# A nanobody against the Arf-GAP domain of AGAP1

The surface this nanobody covers is a patch of helices and neighbouring loops, where hydrophobic side chains lie among polar and basic ones. It belongs to the Arf-GAP domain of Xenopus laevis Arf-GAP with GTPase, ANK repeat and PH domain-containing protein 1 (AGAP1).

Target sequence: ALALQSIRNLPGNSHCVDCDAQSPDWASLNLGALMCIECSGIHRNLGTHLSRVRSLDLDDWPPELIKVMSAIGNELANSVWEGSSQGHVKPCSESPREEKERWIRAKYEQRLFLSPLPCRD

Starting nanobody: QLQLVESGGGLVQAGGSLRLSCTASGFPIIMGWFRQGPGKEREFVASILVRVDLTYYADSVKGRFTISRDNAKNTLYLQMNSLKSEDTAVYYCATPVILLFPLRLPKEYNYWGKGTRVTVSS

Folding the sequences together gives this model.
């Protein structure tokens, strides 16, 4: 649908929020972010309180979910969630699953990379 | 550092209206209003996902209170109508560091204003 294409076109949404794989097809409805299929599998293990995963390929999206995805996107999400790497190295699309899982758990479960919400400087 | 400043509190008669304001020194994505009545725990009033005006209200204020945002002024509002004595409280503006919506618990919010007092007289 046109609304889902608008989500794909948001800043940062051309690449997976966690590993930069191109053309991510999976959404985290809580985070407002897009991710590749492998990272989406890891997100399923975090629990729905942190990440509720949904495929962009589904034909019928409730409007309220579209609003969340439209309000955030990968660029904004990572401005908060990846504020400082704390010496960790972000995985790439070709990284082993274990490296992606360590990064994803550090990022969302341990909240190691958070920056403060934007403030006036 | 993100700072939040509430204003607009005061004394108002039951049935009256009052509009609270909150200015932020940054650009919060999620903002909320909470309140704490005398001898009570801080409780959720309303929240907004700013960019798309997606709002969520506590049942006790639905239909009477409206949360809104003026993005040009970077100001959050709480319009309070049909005020009751039970609405007497210190009202706090708050924002979380995490991007999950909706967030309804005080522990989920990290930055808080100092509050503005609302007293509803009979």
């Amino acid at each position: 649908a046109l609304a889902l294409q608008s989500i794909r076109n948001l800043p940062g949404n051309s690449h997976c929020v966690d590993c930069d794989a191109q053309s991510p097809d999976w959404a985290s409805l809580n985070l407002g972010a897009l991710m590749c299929i492998e990272c989406s599998g890891i997100h399923r293990n975090l629990g729905t309180h942190l990440s509720r995963v949904r495929s962009l390929d589904l034909d019928d999206w409730p409007p309220e979910l579209i609003k969340v995805m439209s309000a955030i996107g990968n660029e904004l999400a990572n401005s908060v969630w990846e504020g400082s790497s704390q010496g960790h190295v972000k995985p790439c699309s070709e990284s082993p699953r274990e490296e992606k899982e360590r990064w994803i758990r550090a990022k969302y479960e341990q909240r190691l990379f958070l920056s403060p919400l934007p403030c006036r400087d | 550092q993100l700072q939040l400043v509430e204003s607009g509190g005061g004394l108002v008669q039951a049935g009256g209206s009052l509009r609270l304001s909150c200015t932020a020194s940054g650009f919060p994505i999620i903002m909320g209003w909470f309140r704490q009545g005398p001898g009570k725990e801080r409780e959720f009033v309303a929240s907004i996902l700013v960019r798309v005006d997606l709002t969520y209200y506590a049942d006790s204020v639905k239909g009477r209170f409206t949360i809104s945002r003026d993005n040009a002024k970077n100001t959050l509002y709480l319009q309070m109508n049909s005020l009751k004595s039970e609405d007497t409280a210190v009202y706090y503006c708050a924002t979380p560091v995490i991007l999950l919506f909706p967030l309804r618990l005080p522990k989920e919010y990290n930055y808080w204003g100092k509050g503005t007092r609302v007293t509803v007289s009979s």

All structures and effects on binding described here come from computational prediction, not laboratory measurement. Numbering is sequential along each chain and follows no antibody scheme. Substitutions are always in the binder, whose three variable loops are CDR1, CDR2 and CDR3. Each variant is made from, and compared with, the parent sequence, meaning the best design so far.

## CDR3 and CDR1

What happens when Val97 to Ile is paired with Leu100 to His in CDR3?

Prediction: Binding is expected to stay about the same. One side chain grows and the other turns polar, but neither this variant nor the parent sequence docks reliably, so contacts cannot be compared.

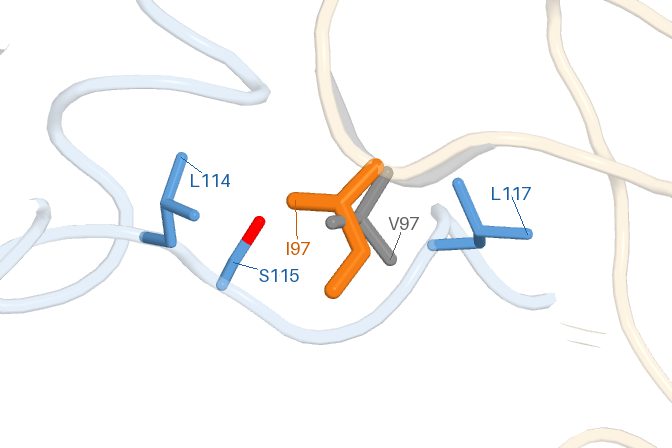
Val97 to Ile near target Leu114, Ser115 and Leu117, with the old side chain gray, the new one orange and target residues blue. Throughout, dashed lines are the polar contacts of just the one model drawn; the discussion ignores those that don't recur across predictions.

What follows from Ile29 to Leu in CDR1 and Ile98 to Leu in CDR3?

Prediction: The pair is predicted to leave binding essentially unchanged. Both substitutions only move a hydrocarbon branch, and the binder's placement remains uncertain.

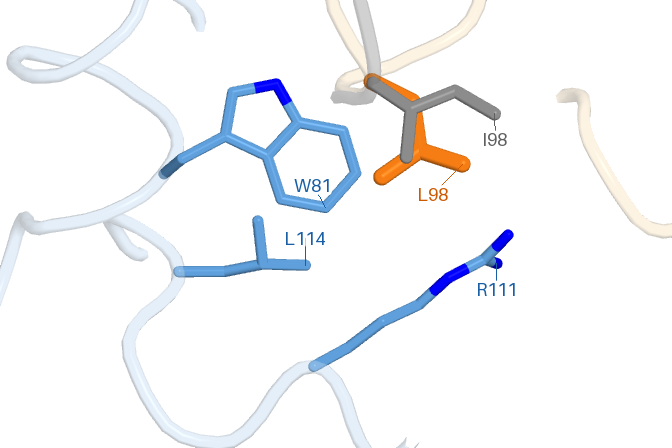
Ile98 to Leu beside target Trp81, Arg111 and Leu114.

How does CDR3 respond to Leu99 to Gly and Asn110 to Val?

Prediction: These probably diminish modelled binding. Glycine removes a hydrophobic side chain and loosens the backbone, though no dependable structure ties the result to either substitution.

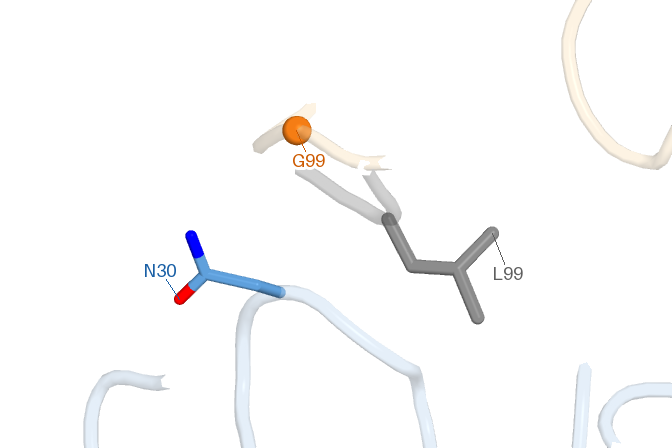
Leu99 to Gly near target Asn30, with the old binder laid onto the new pose.

## Across the three loops

What comes of Gly26 to Phe in CDR1 with Arg51 to Phe in CDR2?

Prediction: Computed binding is probably diminished. Aromatic rings replace a flexible residue and a charged one, and the docking is too uncertain to supply a reason.

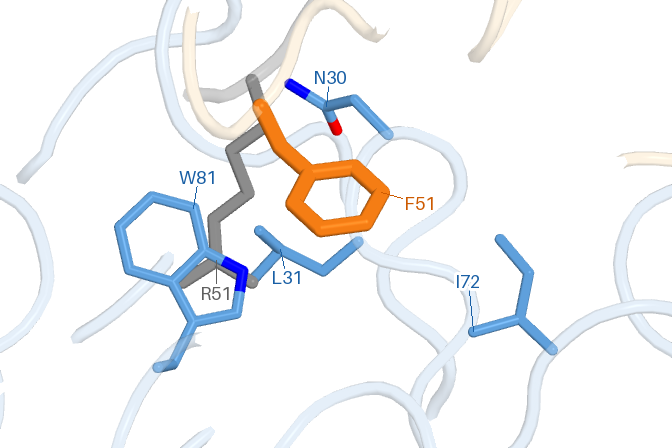
Arg51 to Phe among target Asn30, Leu31, Ile72 and Trp81, with the old binder superimposed on the new pose.

What about Gly26 to Trp with Tyr111 to Val, at the end of CDR3?

Prediction: This pair is also predicted to diminish binding, with some doubt. Bulk at position 26 may be unwelcome, but it is never tested alone, and no contacts can be trusted here.

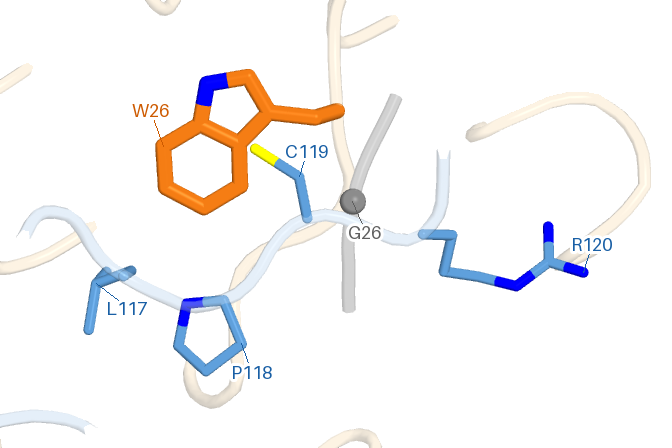
Gly26 to Trp beside target Leu117, Pro118, Cys119 and Arg120.

How does Arg51 to Tyr fare with Thr95 to Phe, at the base of CDR3?

Prediction: The likely effect is to diminish predicted binding. Two added rings still yield no well-defined complex, leaving the cause open.

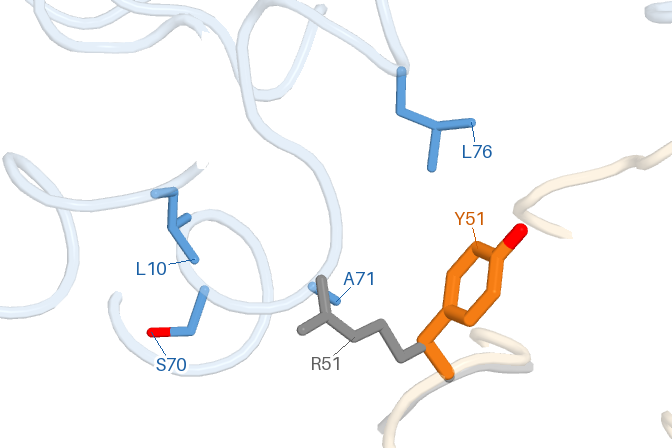
Arg51 to Tyr near target Leu10, Ser70, Ala71 and Leu76.

What if Asp53 to Gly in CDR2 joins Val97 to Ile, Ile98 to Leu and Arg104 to Pro in CDR3?

Prediction: Modelled binding holds roughly level. Removing two charges and reshaping two aliphatic side chains leaves the docking unresolved. The starting nanobody remains the parent sequence.

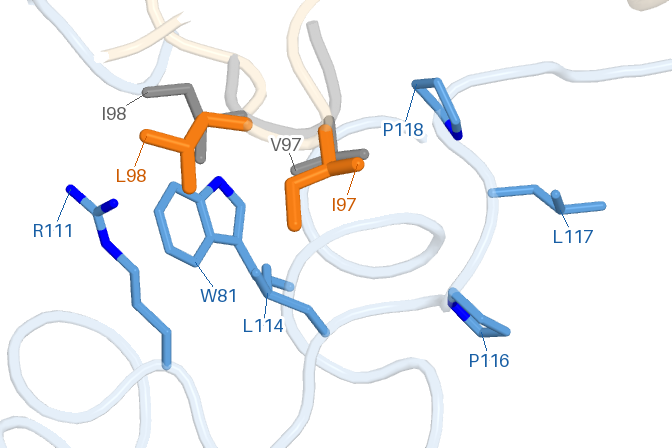
Val97 to Ile and Ile98 to Leu near target Trp81, Arg111, Leu114 and Leu117.

## The target's helical face and flanking loops

What is the effect of Ile29 to His together with Val97 to Arg?

Prediction: They are predicted to boost binding greatly. The previously unsettled binder now adopts a defined position, with Arg97 against target Leu114 and His29 grazing target Leu76 and Val80. Arginine's long stem may cover the leucine while its charge stays solvated, but these sparse contacts do not show which substitution matters more. Both enter the parent sequence.

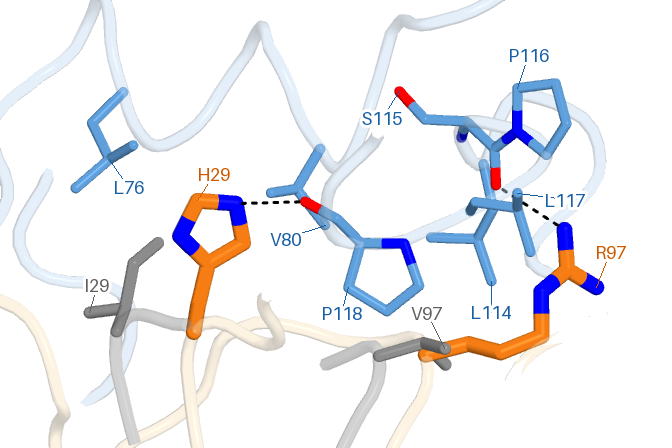
Val97 to Arg and Ile29 to His with target Leu76, Val80 and Leu114 through Pro118.

What happens with His29 to Ile and, in CDR3, Phe101 to Leu?

Prediction: Expected binding diminishes sharply. Ile29 brushes the same residues as histidine, and Leu101 keeps the backbone hydrogen bond to target Asn30 and adds another. These local contacts explain little. Elsewhere, binder Glu108 loses its salt bridge to target Arg111, which may outweigh new contacts with target Cys119 and Lys67.

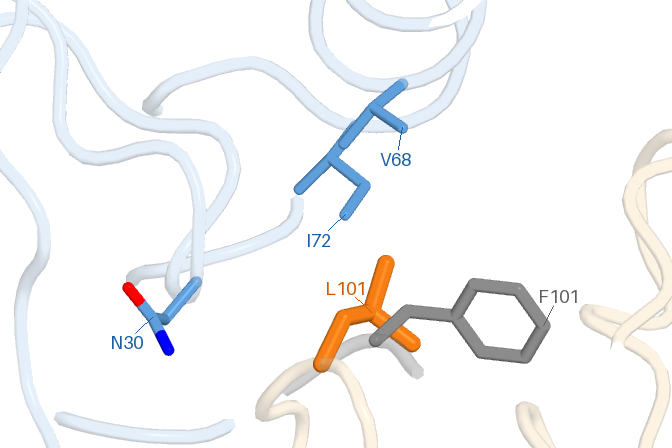
Phe101 to Leu beside target Asn30, Val68 and Ile72.

How do Phe27 to Leu in CDR1 and Pro96 to Arg, Ile98 to Tyr and Leu99 to Tyr in CDR3 act together?

Prediction: The set is predicted to diminish binding severely. Position 27 loses a faint contact with target Pro118, and position 96 has no lasting partner before or after. Tyr98 adds a hydrogen bond to target Arg111, but Tyr99 gives up leucine's contact with target Val80, and the binder shifts. The tyrosines may be too bulky for this hydrophobic patch.

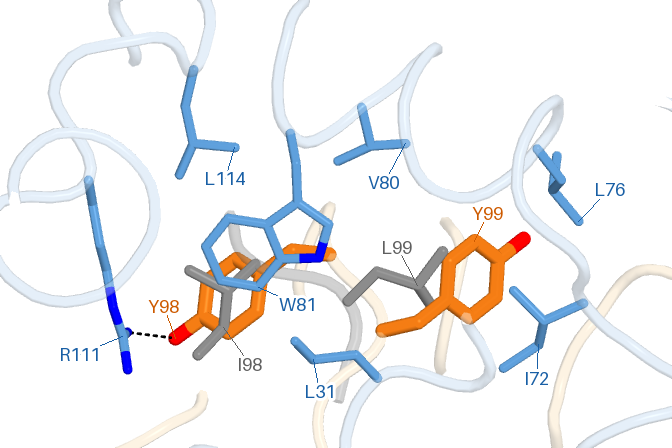
Leu99 to Tyr and Ile98 to Tyr among target Ile72, Leu76, Val80, Trp81 and Arg111.

What if Ile98 to Tyr comes with His29 to Val instead?

Prediction: Modelled binding is again greatly diminished. Tyr98 keeps isoleucine's packing against target Trp81, Arg111 and Leu114 and hydrogen-bonds to that arginine, while position 29 drifts toward target Cys119 and Asp121. Binder Glu108 loses its salt bridge, and binder Leu100 leaves target Leu50. The ring may disturb its neighbours, although losing His29 could also be responsible.

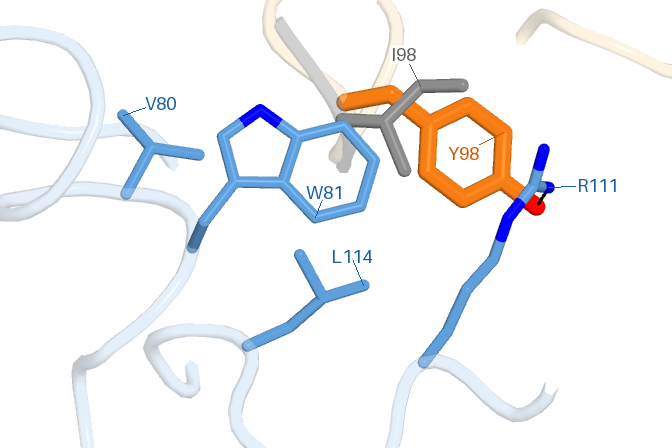
Ile98 to Tyr beside target Val80, Trp81, Arg111 and Leu114.

What results from His29 to Tyr plus Arg97 to Phe, Leu100 to Tyr and Glu108 to Tyr in CDR3?

Prediction: These strongly diminish computed binding. Tyr29 packs more extensively than histidine, and Phe97 adds a backbone hydrogen bond to target Leu117. However, Tyr100 trades packing on target Leu31 and Leu50 for hydrogen bonds to target Asn30 and His49, and Tyr108 cannot form the salt bridge. New hydrogen bonds must displace water, so they may not repay those losses.

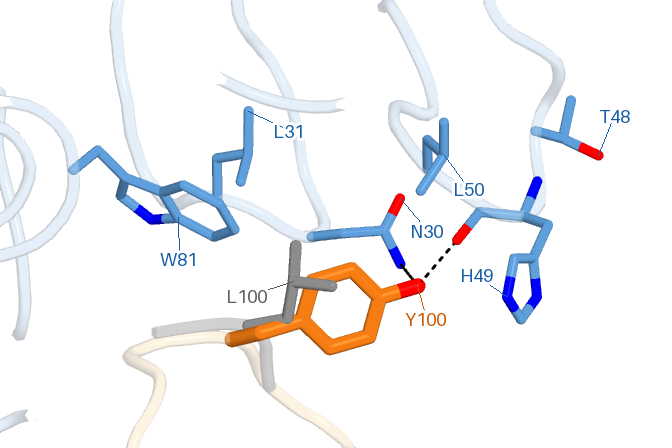
Leu100 to Tyr among target Asn30, Leu31, His49 and Leu50.

What do Pro28 to Trp in CDR1 and Arg97 to Ser do?

Prediction: They are predicted to diminish binding. Trp28 reaches target Val80, Leu117 and Pro118, where proline has no stable contact, and position 97 moves from target Leu114 to Leu117. Meanwhile CDR2 loses packing on target Val68, Ile72 and Leu76, suggesting that a gain at one edge costs contact at another.

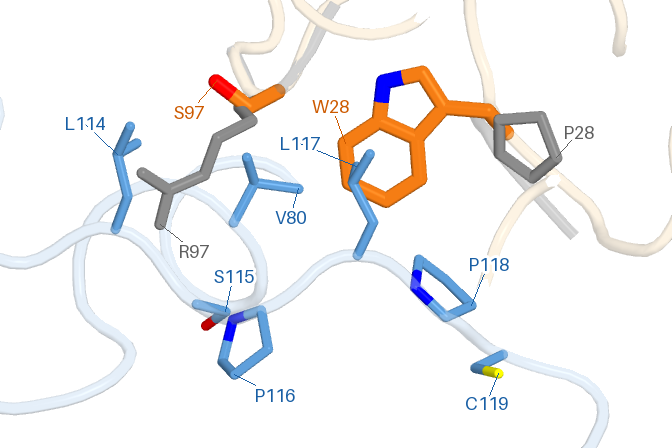
Arg97 to Ser and Pro28 to Trp near target Val80, Leu114, Leu117 and Pro118.

## Around target Trp81

How does the binder fare with Ile98 to Val and Lys107 to Glu in CDR3?

Prediction: A slight boost to binding is predicted. Val98 retains the contacts with target Trp81, Arg111 and Leu114, while position 107 has no persistent partner either way and binder Arg51 leaves target Leu76. The contacts do not explain the gain, though a smaller side chain or more negative charge might help. Both substitutions are carried forward.

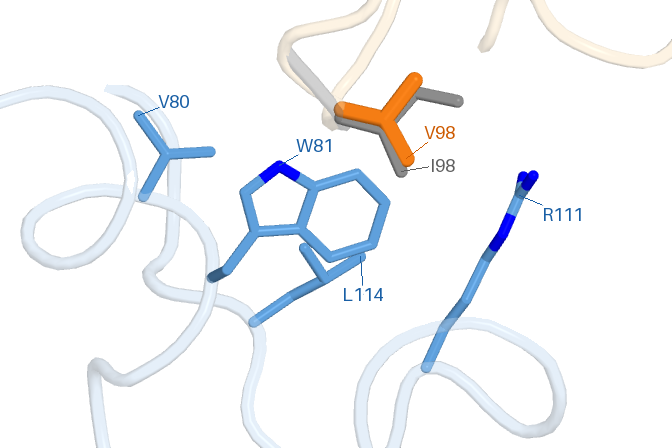
Ile98 to Val beside target Val80, Trp81, Arg111 and Leu114.

What follows from Pro28 to Leu and Leu99 to Ile?

Prediction: Binding is predicted to diminish steeply. Ile99 keeps leucine's partners, and Leu28, like proline, makes no steady contact. Elsewhere, binder Ser25 loses a backbone hydrogen bond to target Arg120, binder His29 gains a hydrogen bond to target Cys119, and binder Leu49 slides from target Ile72 to Val68. Proline's rigidity may help shape CDR1.

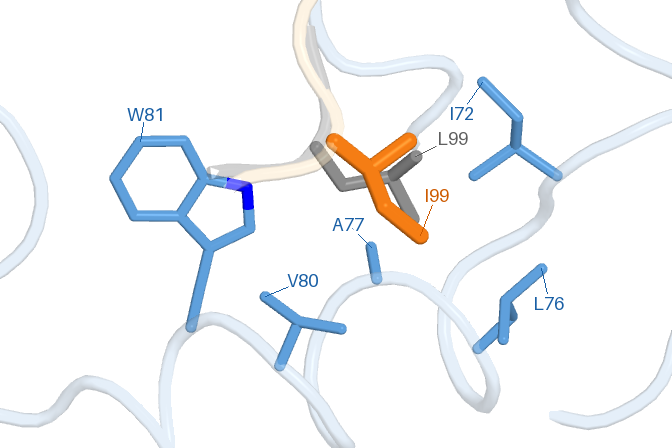
Leu99 to Ile among target Ile72, Leu76, Val80 and Trp81.

What if Leu99 to Ile accompanies Leu100 to Met, Arg104 to Leu and, in CDR2, Val50 to Thr?

Prediction: This combination is predicted to boost binding, and all four substitutions are kept. Ile99 and Met100 preserve their predecessors' contacts, while positions 50 and 104 still lack steady ones. CDR1 rearranges: binder Phe27 and His29 form backbone hydrogen bonds with target Arg120 and Pro118, respectively, replacing the bond from binder Ser25. That pairing or methionine's flexible fit may contribute, but no substitution is isolated. Since Ile99 is tolerated here, Pro28 to Leu seems the likelier cause of the previous loss.

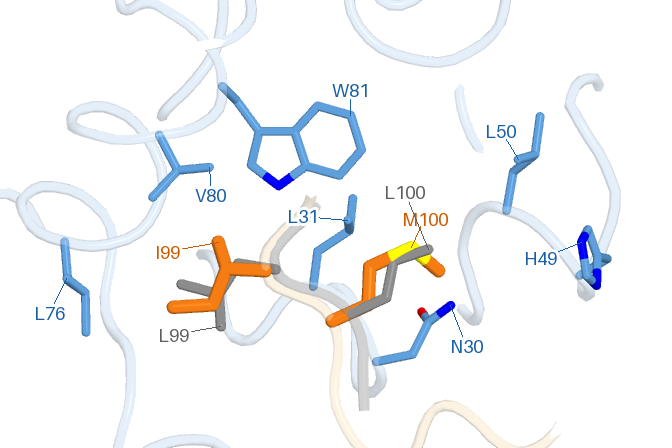
Leu99 to Ile and Leu100 to Met among target Leu31, Leu50, Leu76, Val80 and Trp81.

## The whole interface

This last variant is the best overall, with a confidently modelled interface and far better predicted binding than the start. It carries the new residues His29, Thr50, Arg97, Val98, Ile99, Met100, Leu104 and Glu107.

Final sequence: QLQLVESGGGLVQAGGSLRLSCTASGFPHIMGWFRQGPGKEREFVASILTRVDLTYYADSVKGRFTISRDNAKNTLYLQMNSLKSEDTAVYYCATPRVIMFPLLLPEEYNYWGKGTRVTVSS

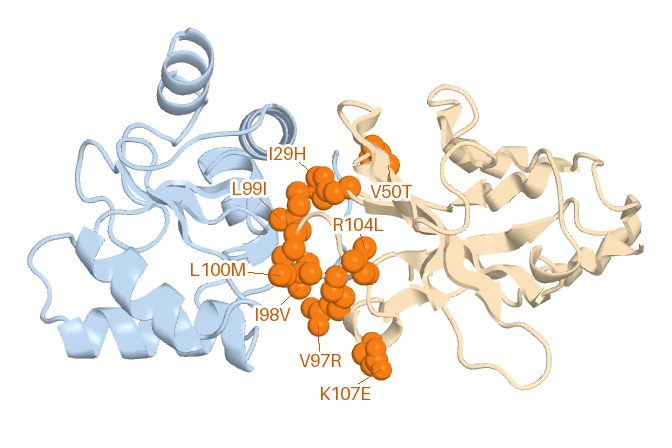
The final complex, with the target pale blue, the binder pale orange and side chains that differ from the start as orange spheres.

The predictions favor nonaromatic, hydrophobic CDR3 side chains around target Trp81. Binder Val98 meets target Trp81, Arg111 and Leu114; binder Ile99 covers target Ile72, Leu76 and Val80; and binder Met100 reaches target Leu31 and Leu50. Beside them, the favored designs have a long arginine at 97 against target Leu114, a backbone hydrogen bond from Phe101 to target Asn30, and an acidic residue at 108 paired with target Arg111.

At the edges, the predictions favor binder Pro28 and His29 along the target's Pro118 to Arg120 stretch, and aliphatic binder Leu49, Val52 and Leu54 against the helix bearing target Val68, Ala71 and Ile72. They disfavor variants that put tyrosine at binder positions 98 to 100, replace Pro28 or His29, break the salt bridge or pull Leu49 off target Ile72. Because every variant combines substitutions, each of these preferences remains an inference.